The target is a DUF2958 domain-containing protein from an unclassified Nocardioides. The site is a patch of strands and loops with a little helix, and the binder is a nanobody (VHH).

Target sequence: MNADDLRGHDFYPSEDVLDTIPRLYATEDTSLWEKTVHLHYFVGACDWYIAELGEDRRIAFGYVNMGDPQNAEWGYIDLVELRQIVVDTRHGFSVVVERDLHWTPTVFGDVNDRRVR

Starting nanobody: QVQLQESGGGLVQPGGSLRLSCAASGFPEVVIVERWYRQAPGEEREFVAFINIIFDITNYADSVKGRFTISRDNGKNTLYLQMNSLKPEDTAVYFCVASTLWREESWGQGTQVTVSS

Structure prediction before any mutation:
């Protein structure tokens, strides 16, 4: 069973939502703190906050927390690779990277979450 | 719930080495990020090192880079911190910390490391 079968929701949002996301470099004149986060992905203590998305819908630019906020940083994210991640637990279940289905576009500085800070 | 127990602390001369261990129990398979923190008397806790088990990523505080190595034993659910070239300023209580798939954070009780000539 692959990651898409396990996820139970679409990894990518609708085309209407994708079309609202700035292309790579389109927000280069906006400070990192002021960029709008359009999508949020997560698994456990890891978070990916998406601010820009390439034309091919594969490479994104965003803020990545790999489980320690002190080591989180802005960078490029391969969403195709992220979509395919499956973490097998020893308790007979697997987990996948989830799209935060309740996320609304939010200025990064207003993401007042201990996972960001 | 995950439970953590540190061991391996002690008294060592400057320039010496110690290896700290942190054994995880109570569903250790759901642990995805592990960290070492330390706290000297009268100081706030300080980040030392972290490992993300999903992505095999490690990082270190600048003060310990090149001297400390975080690692994990596959199959034993045990986190290690190899500390080389120890200095008096490394004297502290060292804590292991684990974050789970459910964003739960567990702390060990700590192990004392004392570096003294």
């Amino acid at each position: 069973m692959n990651a898409d079968d396990l996820r139970g929701h679409d990894f990518y949002p609708s085309e209407d939502v994708l079309d609202t996301i700035p292309r790579l470099y389109a927000t280069e004149d906006t400070s990192l703190w002021e960029k709008t986060v359009h999508l949020h992905y997560f698994v456990g203590a890891c978070d990916w906050y998406i601010a820009e998305l390439g034309e091919d819908r594969r490479i994104a630019f965003g803020y990545v927390n790999m489980g320690d906020p002190q080591n989180a940083e802005w960078g490029y994210i391969d969403l195709v690779e992220l979509r395919q991640i499956v973490v097998d637990t020893r308790h007979g279940f697997s987990v996948v990277v989830e799209r935060d289905l309740h996320w609304t576009p939010t200025v990064f500085g207003d993401v007042n979450d201990r996972r960001v800070r | 719930q995950v439970q953590l127990q540190e061991s391996g602390g002690g008294l060592v001369q400057p320039g010496g080495s110690l290896r700290l261990s942190c054994a995880a129990s109570g569903f250790p398979e759901v642990v995805i990020v592990e960290r070492w923190y330390r706290q000297a008397p009268g100081e706030e806790r300080e980040f030392v090192a972290f490992i993300n088990i999903i992505f095999d990523i490690t990082n270190y505080a600048d003060s310990v880079k090149g001297r400390f190595t975080i690692s994990r034993d596959n199959g034993k659910n045990t986190l290690y911190l190899q500390m080389n070239s120890l200095k008096p300023e490394d004297t502290a209580v060292y804590f292991c910390v684990a974050s789970t798939l459910w964003r739960e954070e567990s702390w060990g009780q700590g192990t004392q490391v004392t570096v003294s000539s």

All structures and binding effects here are inferred by computation rather than observed. Numbering is sequential along each chain, not by an antibody scheme.

At the start, the nanobody's CDR2 loop covers hydrophobic target residues Val43, Trp48, Met66, Ile85 and Val87, while CDR3 reaches target Asp47 and Val95. Every change is made in the nanobody, and each mutant is compared with the baseline, the best design so far.

What happens when Val30 changes to Pro and Val31 to Ile in CDR1?

Prediction: Computed binding goes up, and this mutant becomes the baseline. Val30 only grazes target His91, whereas Pro30 rests against target Thr89 and Phe93. Position 31 has no lasting contact either way. Proline's compact ring may suit this surface and stiffen the loop, though neither change is tested alone.

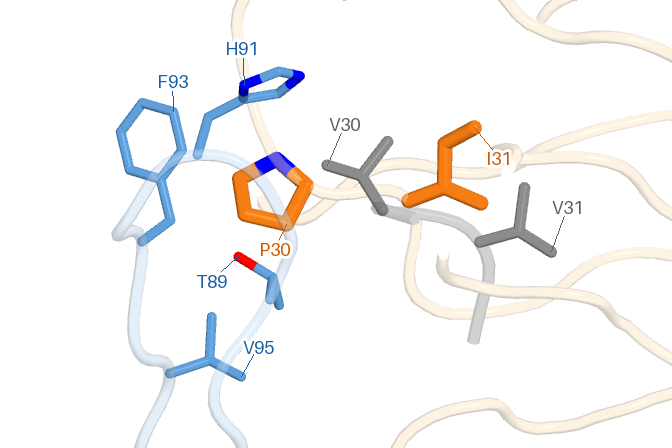
Val30 to Pro and Val31 to Ile, with old side chains gray, new ones orange, and target Thr89, His91, Phe93 and Val95 blue. Dashes in these pictures mark polar contacts in a single prediction; the text follows the consensus of the predictions, so the two can differ.

How does the design fare with Asn59 to Met in CDR2 and Leu101 to Ser in CDR3?

Prediction: It is far inferior by the score, with no reliable pose. In the baseline, Asn59 hydrogen-bonds to target Asp68 and Leu101 lies against target Val95. Methionine cannot donate that bond, and serine offers little hydrophobic surface, so either could be responsible.

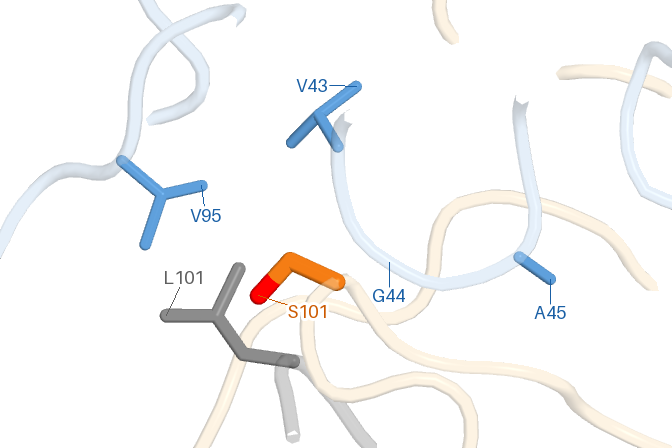
Leu101 to Ser beside target Val43, Gly44, Ala45 and Val95.

What follows from Phe50 to Ile and Asn52 to Ile in CDR2, with Arg103 to Tyr in CDR3?

Prediction: Computed binding drops sharply, and the mutant cannot be placed with confidence. Baseline Phe50 covers target Gly67 and Asp68, Asn52 hydrogen-bonds to the backbone of target Met66, and Arg103 forms a salt bridge with target Asp47. The changes remove a flat ring, an amide and a positive charge together.

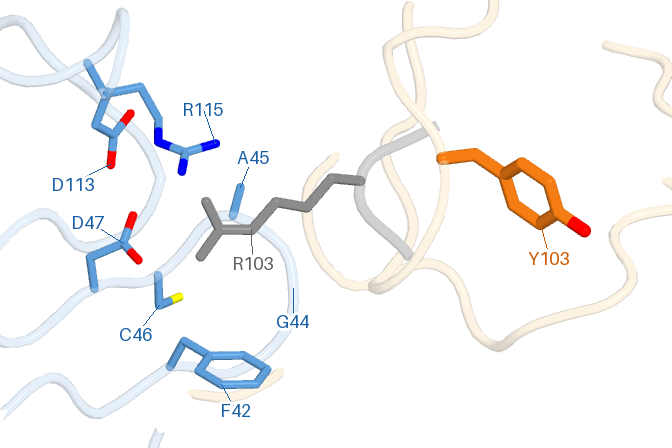
Arg103 to Tyr, overlaid on the baseline pose, near target Gly44, Asp47 and Arg115.

What is the effect of Ile53 to Leu in CDR2 and Glu104 to Asp in CDR3?

Prediction: The pair is expected to reduce affinity. Neither position steadily touches the target before or after. Elsewhere, binder Arg35 and Phe47 gain contact with target Asp68 and Asn71 respectively, while binder Phe50 leaves target Gly67. These shifts do not explain the loss.

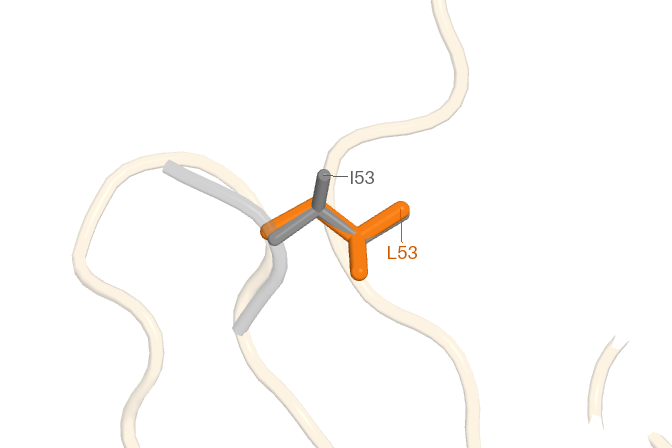
Ile53 to Leu, with the old binder overlaid on the new pose and no target residue near enough to draw.

Where do Phe50 to Ile in CDR2 and Glu105 to Ser in CDR3 leave the design?

Prediction: Computed binding goes down steeply, without a dependable pose. Glu105 only brushes target Arg114, while Phe50 sits on the target's Gly67 and Asp68. Branched isoleucine may cover that loop less well than a flat ring, although the lost negative charge could also matter.

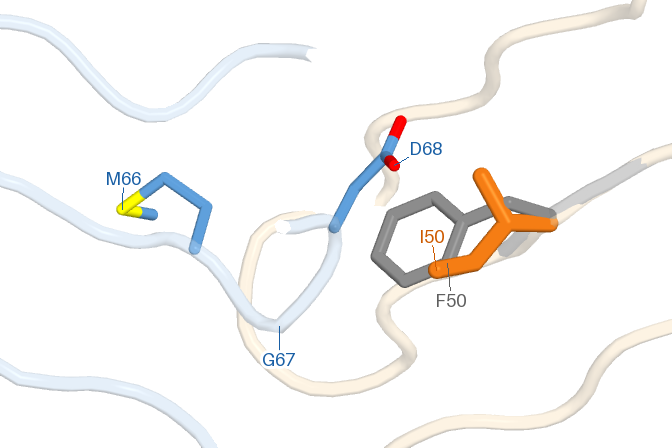
Phe50 to Ile, overlaid on the baseline pose, by target Met66, Gly67 and Asp68.

What if Phe50 changes to Asn, Leu101 to Asn and Glu105 to Gln?

Prediction: This mutant is far inferior by the score, and its placement is uncertain. Small polar amides replace the hydrophobic groups lying on target Gly67, Asp68 and Val95. Poorer packing is a plausible cause, but the three effects cannot be separated.

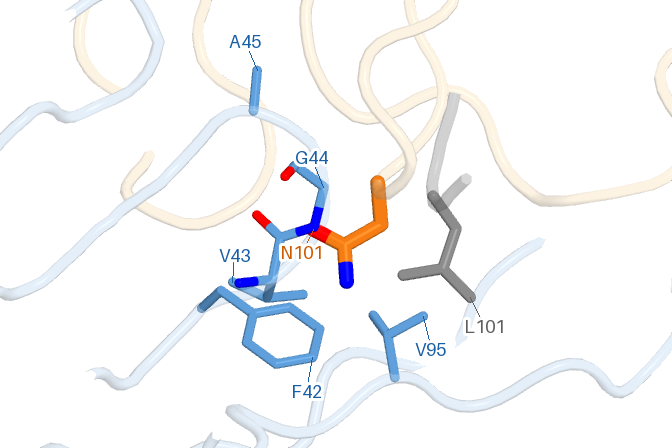
Leu101 to Asn, overlaid on the baseline pose, near target Phe42, Val43 and Val95.

How do Pro30 to Ile in CDR1 and Ile54 to Leu in CDR2 compare with the baseline?

Prediction: Computed binding goes down. Ile30 merely skims target His91, giving up proline's contacts with target Thr89 and Phe93. Leu54 keeps target Val87 but loses target Val43 in this model. Packing thins at both positions, so neither change can be singled out.

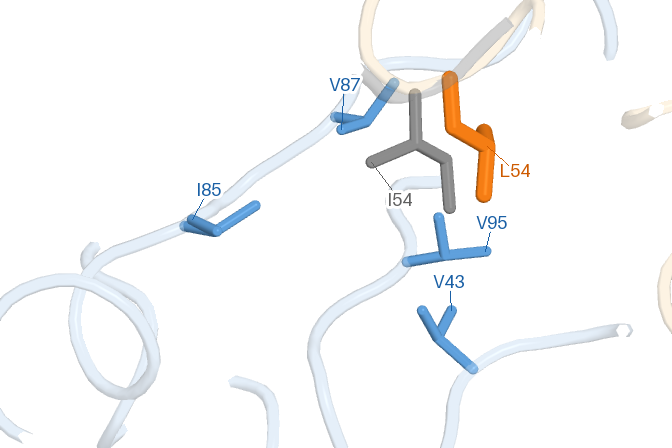
Ile54 to Leu among target Val43, Ile85, Val87 and Val95.

What comes of Arg35 to Glu, Asn59 to Tyr and Glu105 to Asp, one in each CDR?

Prediction: They are expected to reduce affinity greatly, and no trustworthy pose emerges. Baseline Arg35 hydrogen-bonds to the backbone of target Gly67, and Asn59 to target Asp68. Glutamate cannot donate arginine's bond and may be repelled by that aspartate, while tyrosine may be too long to replace asparagine.

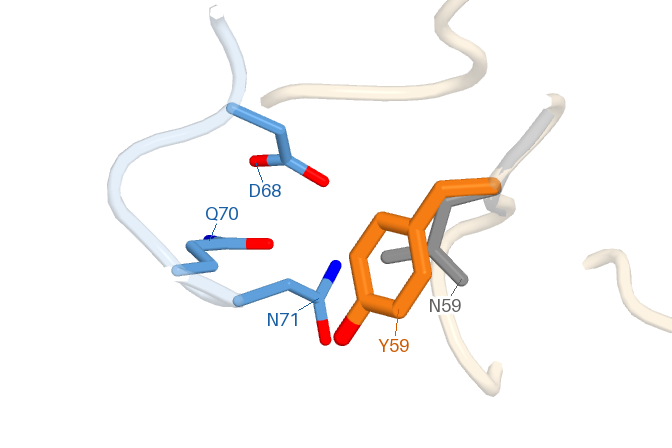
Asn59 to Tyr, overlaid on the baseline pose, beside target Asp68, Gln70 and Asn71.

What happens with Pro30 to Trp, Asn52 to Ile and Ile54 to Val?

Prediction: Computed binding falls a long way, leaving the pose unresolved. Isoleucine's side chain cannot make Asn52's bond to the backbone of target Met66. Valine has less reach toward target Val43 and Val87, and tryptophan may crowd the spot proline occupies. Any of these could contribute.

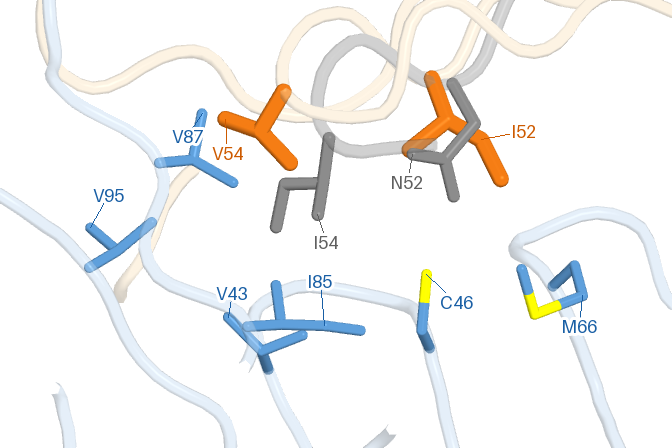
Ile54 to Val and Asn52 to Ile near target Val43, Met66 and Val87.

How does Val33 to Asn in CDR1 work alongside Ile54 to Val?

Prediction: The mutant is inferior by the score and has no reliable pose. Val33 lightly touches target Ala45, Met66 and Gly67, where a polar amide might shed water without finding a partner. Shortening position 54 may also loosen its packing against the target's valines.

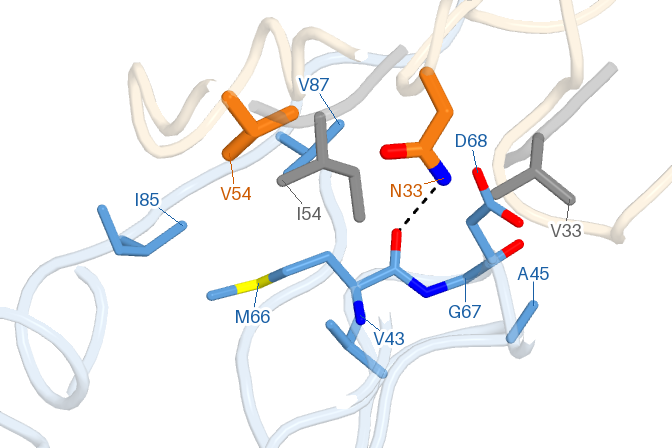
Ile54 to Val and Val33 to Asn with target Val43, Ala45, Gly67 and Val87.

What do Phe55 to Met in CDR2 and Arg103 to Glu in CDR3 do?

Prediction: They are expected to reduce affinity severely, and the binder's position becomes uncertain. Phe55 nestles against target Trp48, Met66 and Ile85, a surface that flexible methionine may fill less well. Reversing the charge at 103 probably turns attraction to target Asp47 into repulsion, despite the positive target Arg115 nearby.

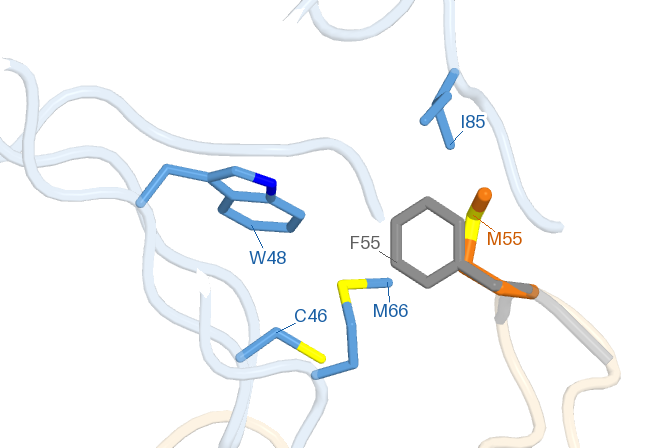
Phe55 to Met, overlaid on the baseline pose, among target Cys46, Trp48, Met66 and Ile85.

What results from Ile32 to Val in CDR1, with Ile53 to Leu and Ile54 to Leu?

Prediction: The mutant is superior by the score and becomes the baseline. Val32 touches target Gly44 more lightly than isoleucine does, Leu53 has no steady contact, and Leu54 holds both target Val43 and Val87. Elsewhere, binder Pro30 gains target His91, and binder Arg35 forms a salt bridge with target Asp68. Both leucines appear in earlier inferior mutants, so the benefit may lie in how this combination seats the loops.

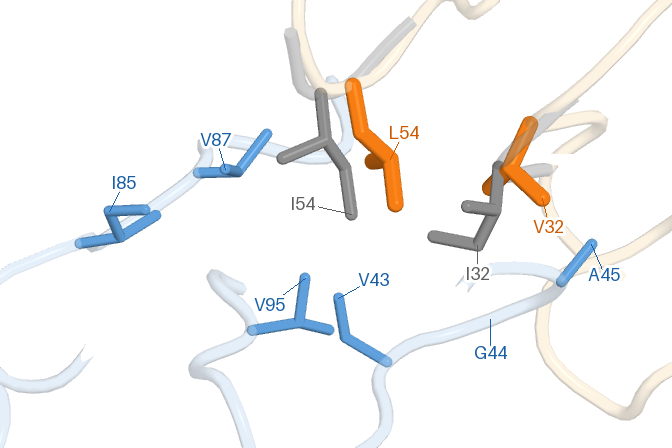
Ile54 to Leu and Ile32 to Val beside target Val43, Gly44, Ala45 and Val87.

How does the design respond to Phe55 to Tyr and Arg103 to Trp?

Prediction: Computed binding goes down sharply, with no convincing pose. Tyrosine would bring a hydroxyl into Phe55's largely nonpolar surroundings. Arg103 now hydrogen-bonds to the target backbone at Gly44 and Cys46 and pairs with target Asp47, a network that neutral tryptophan is unlikely to reproduce.

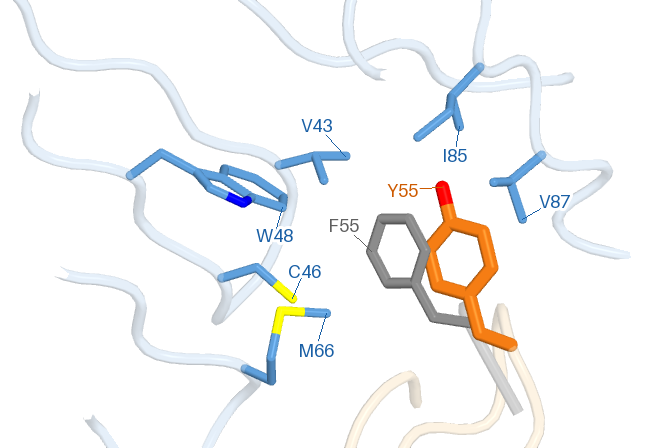
Phe55 to Tyr, overlaid on the baseline pose, among target Val43, Trp48, Met66 and Ile85.

What about Asn52 to Asp, Leu54 to Tyr and Phe55 to Ala, all in CDR2?

Prediction: The result is far inferior by the score and cannot be placed reliably. Aspartate lacks the donor that Asn52 probably offers the backbone of target Met66. Tyrosine may be too bulky beside target Val43 and Val87, and alanine would leave most of Phe55's space empty.

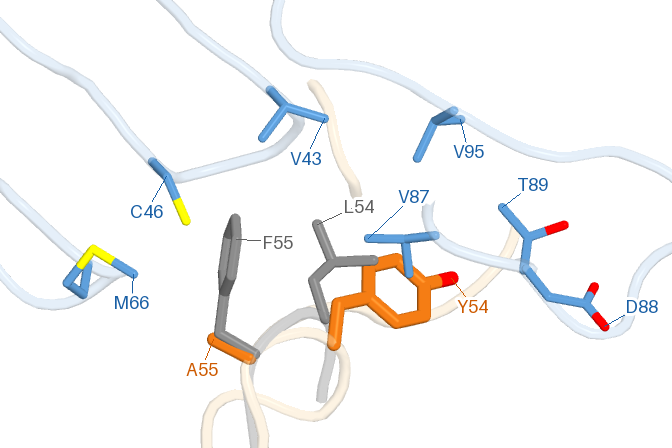
Leu54 to Tyr and Phe55 to Ala, overlaid on the baseline pose, near target Val43, Met66 and Val87.

What is the outcome of Pro30 to Gly and Val33 to Tyr in CDR1?

Prediction: The pair is expected to reduce affinity greatly, and the pose is in doubt. Pro30 lies against target Thr89, His91 and Phe93, whereas glycine has no side chain and may loosen the loop. Val33 meets target Gly67, where tyrosine may lack room.

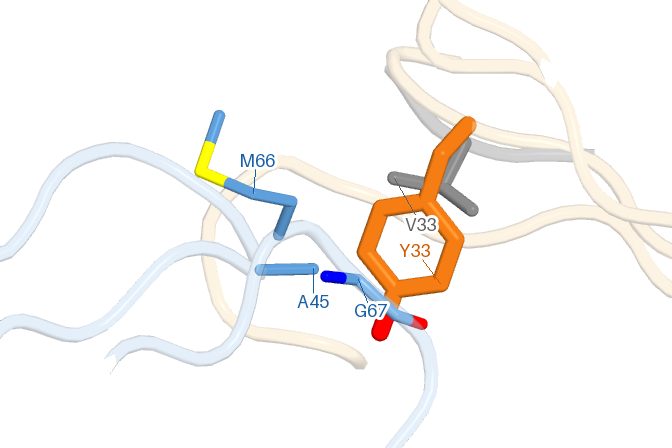
Val33 to Tyr, overlaid on the baseline pose, by target Ala45, Met66 and Gly67.

What happens with Thr58 to Ile in CDR2 and Ser99 to Asp in CDR3?

Prediction: They are expected to enhance affinity, and both enter the baseline. Ser99 scarcely reaches target Ala45, but Asp99 presses against it and forms a salt bridge with target Arg115. Binder Arg35 trades its salt bridge with target Asp68 for a hydrogen bond to the backbone of target Gly67. Position 58 has no steady contact, so the new charge pair is a plausible explanation, though it is not isolated.

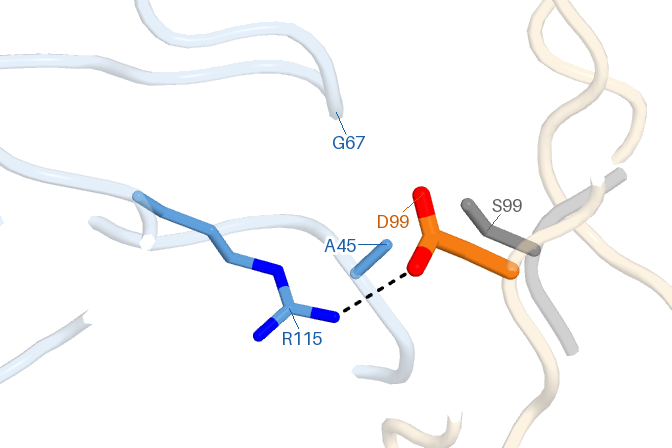
Ser99 to Asp with target Ala45, Gly67 and Arg115.

How do Pro30 to Val and Leu53 to Trp fare?

Prediction: Computed binding goes down, and the baseline stands. Val30 loses proline's contacts with target His91 and Phe93, and Trp53 loses the backbone hydrogen bond that Leu53 now makes with target Arg90. Binder Arg35 and Arg72 also approach target Arg114 and Arg90 respectively, which may add repulsion.

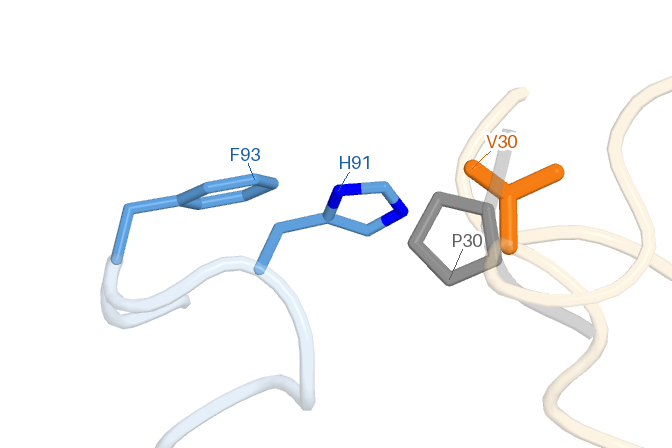
Pro30 to Val beside target His91 and Phe93.

The best design therefore carries Val30 to Pro, Val31 to Ile, Ile32 to Val, Ile53 to Leu, Ile54 to Leu, Thr58 to Ile and Ser99 to Asp. It is far superior to the start by the score, and its interface is predicted with moderate confidence.

Final nanobody: QVQLQESGGGLVQPGGSLRLSCAASGFPEPIVVERWYRQAPGEEREFVAFINLLFDIINYADSVKGRFTISRDNGKNTLYLQMNSLKPEDTAVYFCVADTLWREESWGQGTQVTVSS

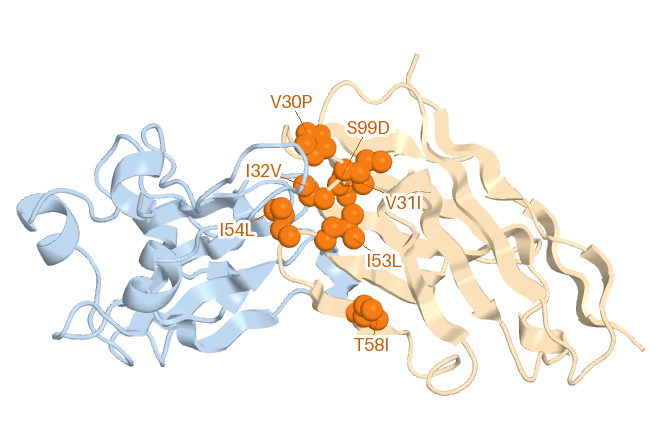
The final complex, with the target pale blue, the binder pale orange and side chains that differ from the start as orange spheres.

Against this target, the predictions favor a hydrophobic CDR2: Phe55 against target Trp48, Met66 and Ile85, leucine or isoleucine at 54 against target Val43 and Val87, and Phe50 over the target loop around Gly67. Around these they favor compact Pro30 by target Phe93, small nonpolar Val33 by target Ala45, and Leu101 on target Val95. The preferred polar groups are Asn52 and Arg35 for bonding to the target backbone, Arg103 for target Asp47 and Asp113, and Asp99 for target Arg115.

They disfavor mutants that replace either phenylalanine or Pro30, make 101 polar, put tyrosine at 33 or 54, or remove Asn52's amide or Arg103's positive charge. Because every mutant combines changes, these preferences for single positions remain inferences.